User: What surface does this nanobody cover on its target, a CdiI immunity protein domain-containing protein from an unclassified Amycolatopsis?

Target: MPMSRHFEDFLTAYCAAEEDLTDTAKILRQHPDSELAQRVRAEIDTVISDRLLTLDDARRLMSRTFRTPAEAAEWLAARRVEWFGP

Starting nanobody: EVQLQESGGGLVQAGGSLRLSCAASGRTSGILTMGWFRQAPGKEREFVAEIIFLFGATYYADSVKGRFTISRDNAKNTVYLQMNSLKPEDTAVYYCAAKVRGGGGRRYWGQGTQVTVSS

Computed backbone of the complex, before any changes:
């Protein structure tokens, strides 16, 4: 199952290499009941566990390069903890 | 390729109001966010407000919360910044910015519009 269009758009808008990800974390932490936070929270565990963030998607959506799909999933897992807690 | 055209800047007395507009043209169907940044003389460009097209959500810098409101008109691909209770500290060039699908997260920028708040 591919990532949803909403999740892809979230990655492009908030997680690109040119972004300060501390700003992204602030938005999500300060607005946990927002539709954005709820949709990201609802999908992110599946994206991580099923390794749905491919190397091509990371480059296309965020301008980020990873060596393996596992590395991309680990990066996203670190972001999940930062955004929503353990 | 999206092009952004700001308008509505000018001179206003402290306590006054001003409304900025940003019209998007070109490939507008993939716009993900639109928003406003400002740059005062001798300072770095700073975030002001943003509307997230994906969810209709708005986000504001702490310095403008309660005074500024961002909104959009989907029919015209236009966003607005309503600026109330203006202070001399709000004096800056205001820039419209957008992120688009396929842009890798880069912002496209307008040319800027000057807002000057006199005391």
């Amino acid at each position: 199952m591919p990532m949803s269009r909403h999740f892809e758009d979230f990655l492009t808008a908030y997680c690109a290499a040119e972004e300060d990800l501390t700003d992204t974390a602030k938005i999500l932490r300060q607005h946990p009941d927002s539709e954005l936070a709820q949709r990201v929270r609802a999908e992110i565990d599946t994206v991580i566990s099923d390794r749905l963030l491919t190397l091509d998607d990371a480059r296309r959506l965020m301008s980020r390069t990873f060596r393996t799909p596992a590395e991309a999933a680990e990066w996203l897992a670190a972001r999940r903890v930062e955004w929503f807690g353990p | 390729e999206v092009q952004l055209q700001e308008s509505g800047g000018g001179l206003v007395q402290a306590g006054g109001s001003l409304r900025l507009s940003c019209a998007a043209s070109g490939r507008t169907s993939g716009i993900l966010t639109m928003g406003w940044f400002r740059q005062a003389p001798g300072k770095e460009r700073e975030f002001v407000a943003e509307i997230i097209f994906l969810f209709g959500a708005t986000y504001y810098a702490d310095s403008v919360k309660g005074r500024f409101t961002i909104s959009r008109d989907n029919a015209k691909n236009t966003v607005y910044l309503q600026m109330n209770s203006l202070k001399p500290e709000d004096t800056a060039v205001y820039y419209c910015a957008a992120k688009v699908r396929g842009g890798g997260g880069r912002r496209y920028w307008g040319q800027g519009t000057q807002v000057t708040v006199s005391s």

Reply: It covers a mostly helical face. CDR1 lies against target D9 and T12, CDR2 spans target H6, Y14, I27 and L36, and CDR3 reaches the target's acidic D9, E18 and E19. Numbering is sequential along each chain, with no antibody scheme. All structures and binding changes here are computed, and none is confirmed by measurement.

User: Should I expect G to S at position 30 of the binder to boost binding?

Reply: No, expect about the same binding. Neither residue at this CDR1 position makes a lasting target contact. The starting design remains the parent, meaning the best design so far.

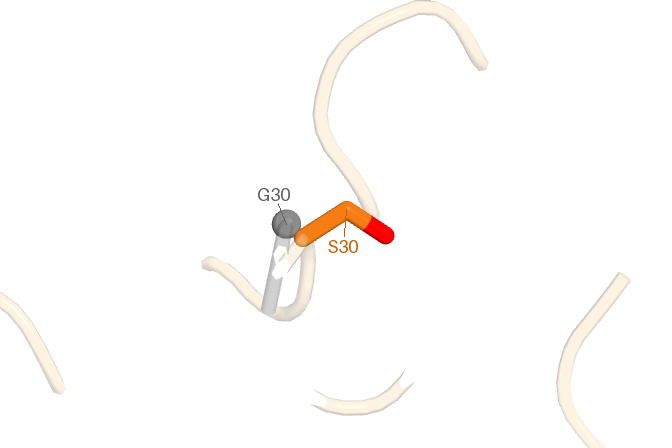
G to S at position 30, old side chain gray and new orange, with no target residue (otherwise blue) near enough to draw. These views use one predicted model apiece and draw its polar contacts as dashes; the text goes by what most predictions agree on, which may be fewer bonds.

User: Should I to L at position 52 be avoided?

Reply: No, it boosts predicted binding. In CDR2, isoleucine rests against target Y14, while leucine also reaches target L36. Branching farther from the backbone probably suits this hydrophobic patch. The mutation is carried forward.

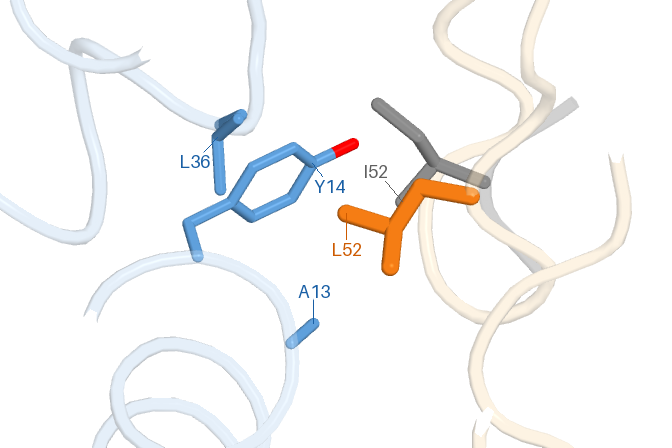
I to L at position 52, with target A13, Y14 and L36.

User: Does F to Y at position 55 compromise predicted binding?

Reply: No, it roughly matches the parent. Either CDR2 ring lies against target H6, E35, L36 and R39. Tyrosine adds a hydrogen bond to target H6, but binder L54 loses contact with target D9. The parent stays.

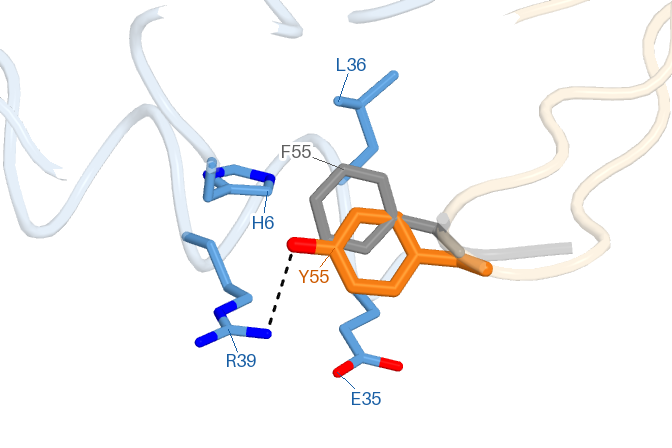
F to Y at position 55, with target H6, E35, L36 and R39.

User: How does binding shift with L to I at position 32 plus F to Y at position 55?

Reply: It shifts upward in the prediction, and both are kept. In CDR1, isoleucine retains leucine's contacts with target D9 and T12 and adds A13. The tyrosine hydrogen-bonds to target H6 but leaves L36 and R39. Binder K99 and G104 gain hydrogen bonds to the target backbone. Since tyrosine alone is neutral, isoleucine seems to matter, by itself or in combination.

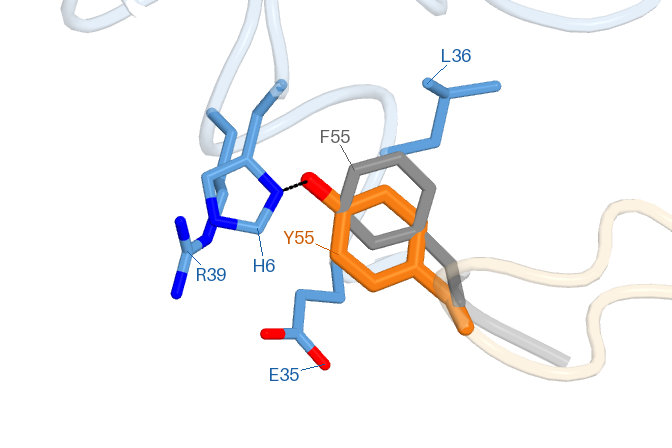
F to Y at position 55, beside target H6, E35, L36 and R39.

User: Does Y to K at position 59 with G to W at position 105 reduce the modelled hold?

Reply: Yes, the modelled hold weakens, so neither is kept. In CDR2, lysine gives up target H31 but forms a salt bridge with E19. In CDR3, tryptophan replaces a glancing glycine and leans on target M62 and S63. Meanwhile, binder I32 loses target A13, binder L52 loses target L36, and framework D62 loses its salt bridge to target K26. Those losses may outweigh the gains.

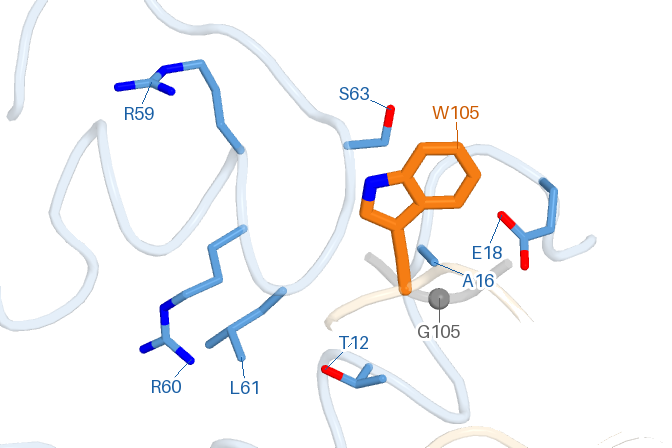
G to W at position 105, with target residues including R60, L61 and S63.

User: Should I expect a boost from G to R at position 104 with R to Y at position 106?

Reply: No, expect a steep decline. The parent, which stays, uses its G104 backbone to hydrogen-bond with target R60 and S63, while its R106 only grazes the target. The variant cannot be placed reliably, so its contacts are unknown. Arginine may disrupt a close approach that glycine allows.

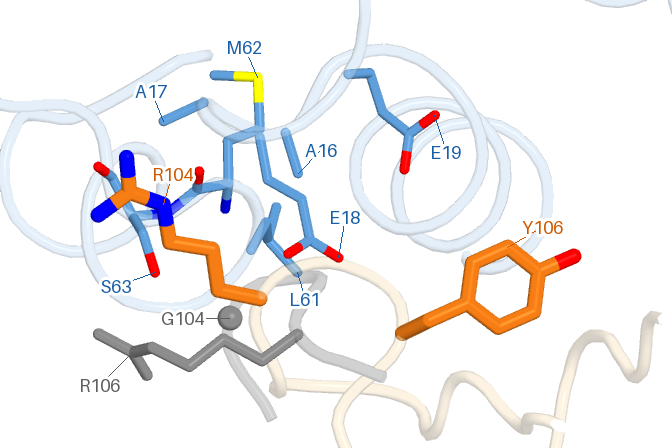
G to R at position 104 and R to Y at position 106, laid onto the parent's pose near target E18, E19 and S63.

User: Should G to P at position 103 with G to L at position 104 be avoided?

Reply: Yes, predicted binding drops sharply, and the parent stays. Binder G103 only brushes target R60, but its neighbour makes those backbone bonds. No trustworthy placement emerges for the variant. Losing both glycines may deny CDR3 the shape it needs, though this round cannot separate them.

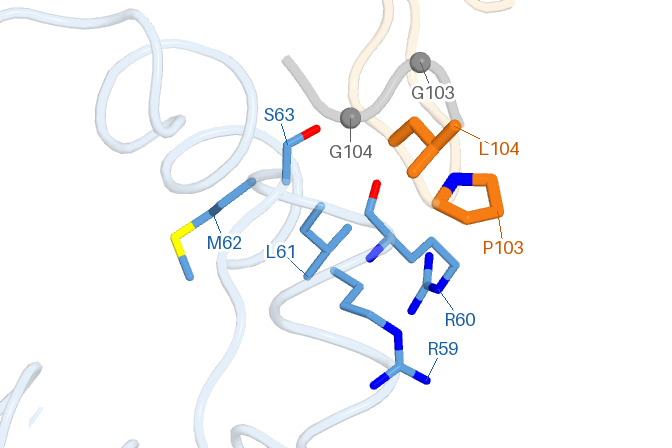
G to P at position 103 and G to L at position 104, laid onto the parent's pose near target R59 through S63.

User: Does Y to T at position 59 compromise predicted binding?

Reply: No, it comes out about level, leaving the parent unchanged. Tyrosine touches target Y14, I27 and H31, whereas threonine keeps only I27. The ring's extra reach appears dispensable.

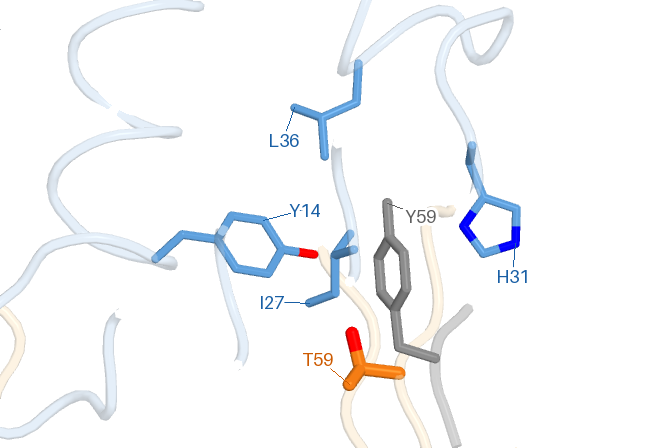
Y to T at position 59, with target Y14, I27, H31 and L36.

User: How does binding shift, if at all, with Y to D at position 55?

Reply: It is predicted to shift downward, so tyrosine stays. The ring contacts target H6 and E35, with a hydrogen bond to H6; aspartate merely skims target L36. It is probably too short to cover this surface, and its charge may be unwelcome near target E35.

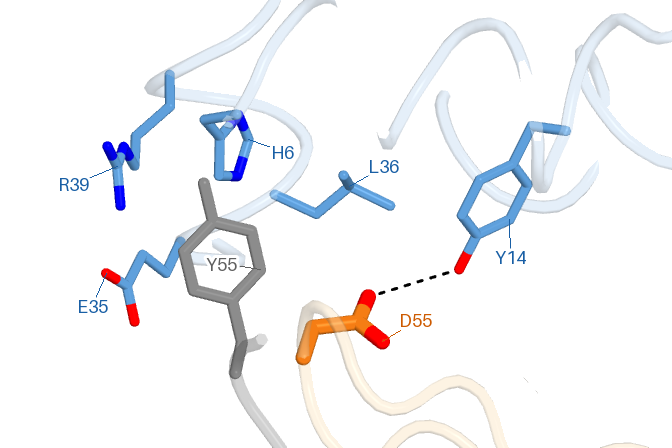
Y to D at position 55, with target H6, Y14, E35, L36 and R39.

User: Does K to Y at position 99 with R to K at position 101 reduce the expected hold?

Reply: Yes, the expected hold is greatly reduced, and both are dropped. In the parent's CDR3, K99 hydrogen-bonds to the backbone of target T12 and A13 and pairs with E19, while binder R101 pairs with target D9. The variant has no dependable pose, but tyrosine is unlikely to replace lysine's charged network.

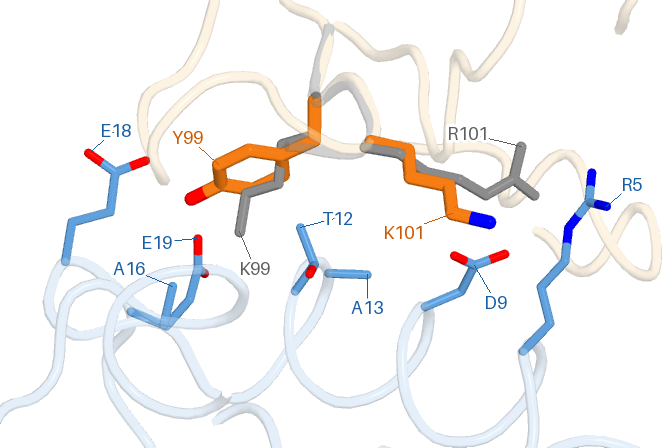
K to Y at position 99 and R to K at position 101, laid onto the parent's pose near target D9, T12, A13 and E19.

User: Should I expect L to S at position 54 with G to D at position 56 to boost binding?

Reply: Yes, a boost is predicted, and both CDR2 mutations are kept. Leucine simply rests on target H6, whereas serine hydrogen-bonds to target D9 and, through its backbone, to H6. Binder Y55 now bonds to that histidine's backbone. Position 56 has no stable target contact before or after, so serine's polar fit is the likelier explanation, though it is not tested alone.

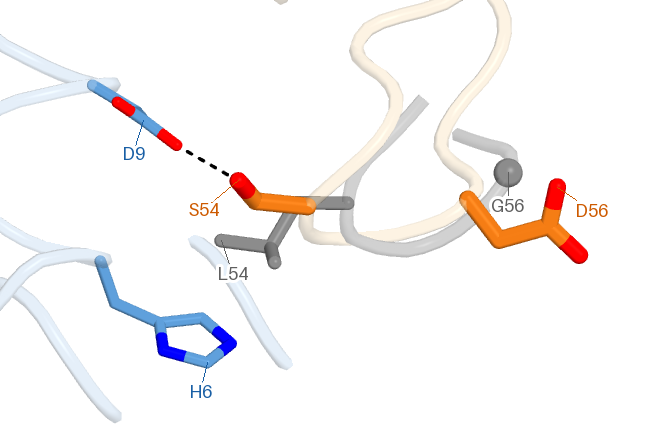
L to S at position 54 and G to D at position 56, with target H6 and D9.

User: Should K to M at position 99 be avoided?

Reply: Yes, computed binding falls a long way, so lysine stays. Methionine still touches target A13 but loses the salt bridge to E19 and the hydrogen bonds to the T12 and A13 backbone. The side chains are similar in size, which points to lysine's charged tip as the important part.

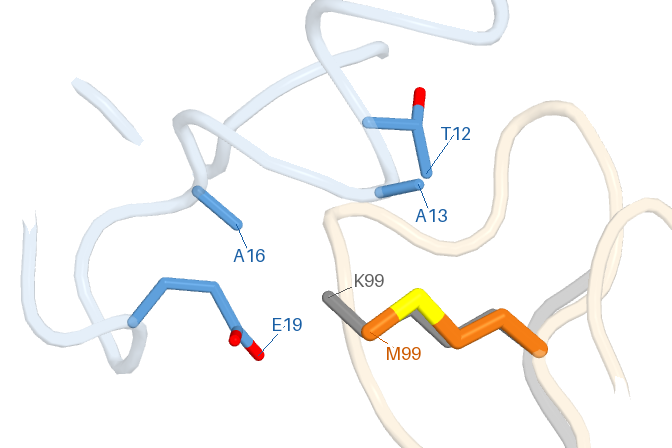
K to M at position 99, with target T12, A13, A16 and E19.

User: Does G to M at position 104 with G to Q at position 105 compromise predicted binding?

Reply: Yes, severely, and the parent stays. Glutamine gains contact with target A16, M62 and S63, but methionine loses glycine's backbone bonds to target R60 and S63. Binder K99 also lets go of target A13, suggesting that the added bulk displaces the loop.

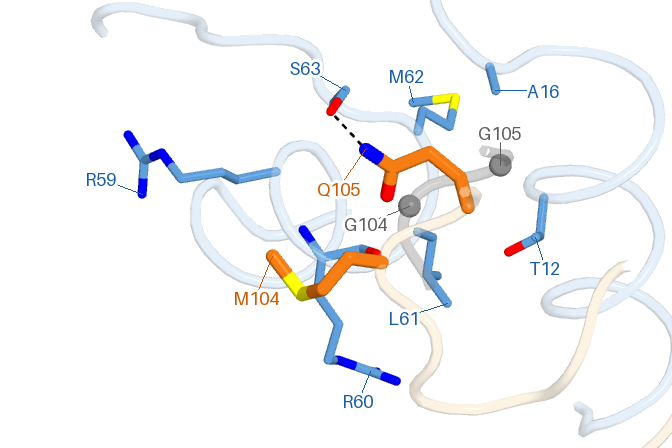
G to M at position 104 and G to Q at position 105, near target A16, R60, M62 and S63.

User: Can you tell me how binding shifts with Y to N at position 55?

Reply: It shifts downward in the prediction, so tyrosine remains. Asparagine hydrogen-bonds to target E35 but gives up the ring's spread across target H6, E35, L36 and R39. Binder S54 loses its hydrogen bonds too. With both aspartate and neutral asparagine falling short, the missing ring is the likely common cause.

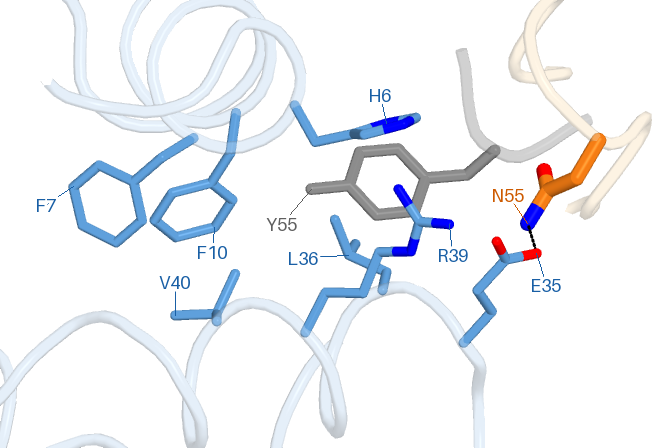
Y to N at position 55, near target H6, E35, L36 and R39.

User: Does Y to T at position 59 reduce the modelled hold of the current parent?

Reply: No, the modelled hold becomes firmer, and threonine is kept. It retains target I27 while releasing Y14 and L36. Binder L52, S54 and Y55 gain contact with target D9, H6 and F10 respectively, although Y55 leaves target E35 and binder G104 loses a bond to target S63. The same mutation is neutral in the earlier round, so a smaller residue may help CDR2 settle only once positions 54 and 56 have changed.

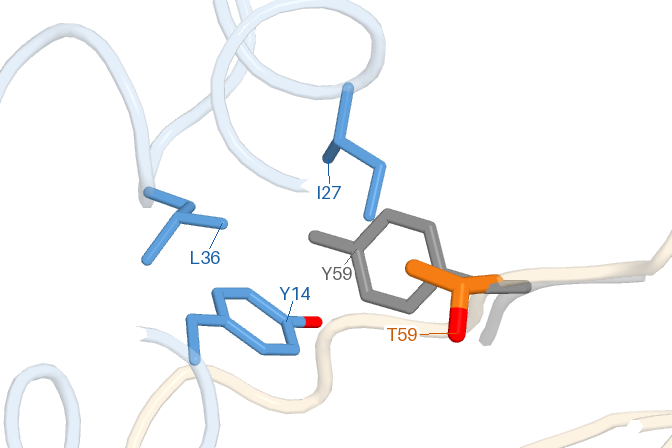
Y to T at position 59, with target Y14, I27 and L36.

User: Should I expect a boost from L to V at position 52 with G to P at position 104?

Reply: No, expect a decline; neither is kept. The shorter valine holds target A13 and Y14 but loses D9. Proline keeps a hydrogen bond to target S63 and loses the one to R60, plausibly because it has no backbone NH. Either mutation could be responsible.

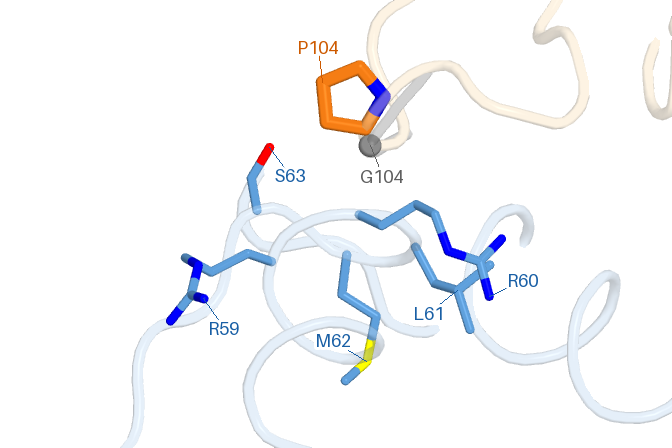
G to P at position 104, with target R59 through S63.

User: Should I to F at position 32 with L to I at position 52 be avoided?

Reply: Yes, predicted binding drops heavily, and the parent stays. Phenylalanine adds target A13 to its position's D9 and T12 contacts, while isoleucine at 52 keeps only target Y14. Binder T33, S54 and A57 also lose contacts. The ring may crowd its neighbours, but the pair also undoes the favorable leucine, so the blame cannot be divided.

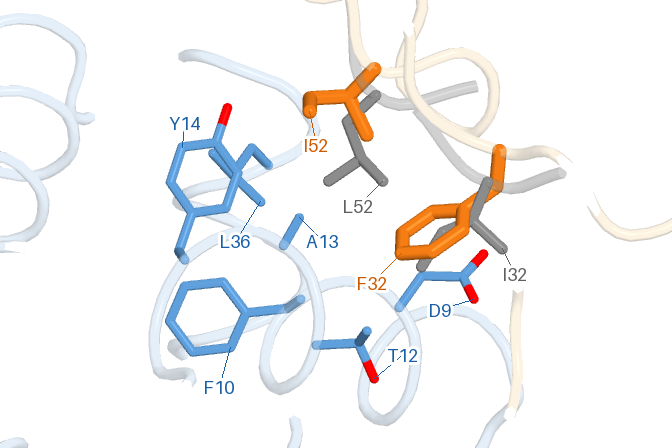
I to F at position 32 and L to I at position 52, near target D9, T12, A13 and Y14.

User: Which design comes out best, and what does this target want?

Reply: The best carries I32, L52, S54, Y55, D56 and T59. It is predicted to bind far better than the start, with a confidently modelled interface.

Final nanobody: EVQLQESGGGLVQAGGSLRLSCAASGRTSGIITMGWFRQAPGKEREFVAEILFSYDATTYADSVKGRFTISRDNAKNTVYLQMNSLKPEDTAVYYCAAKVRGGGGRRYWGQGTQVTVSS

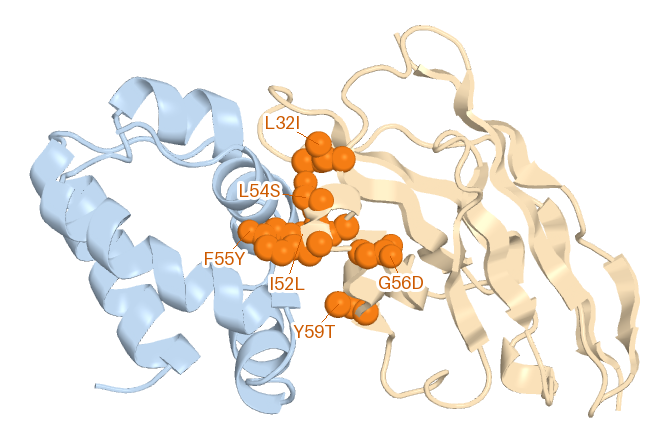
The final complex, target pale blue and binder pale orange, with side chains that differ from the start as orange spheres.

In CDR3, the predictions favor lysine at binder position 99, engaging target E19 and the T12 and A13 backbone. Binder R101 and R107 add salt bridges to target D9 and E19. Glycine at 104 appears to suit the close approach to target R60 and S63, although every replacement comes with a second mutation.

Elsewhere in the binder, they favor medium aliphatic side chains at 32 and 52, an aromatic ring at 55, and serine at 54 together with aspartate at 56. In that setting, the smaller threonine is preferred at 59. They argue against removing the charge at 99, putting a short polar residue at 55, or making the CDR3 glycines bulky or rigid.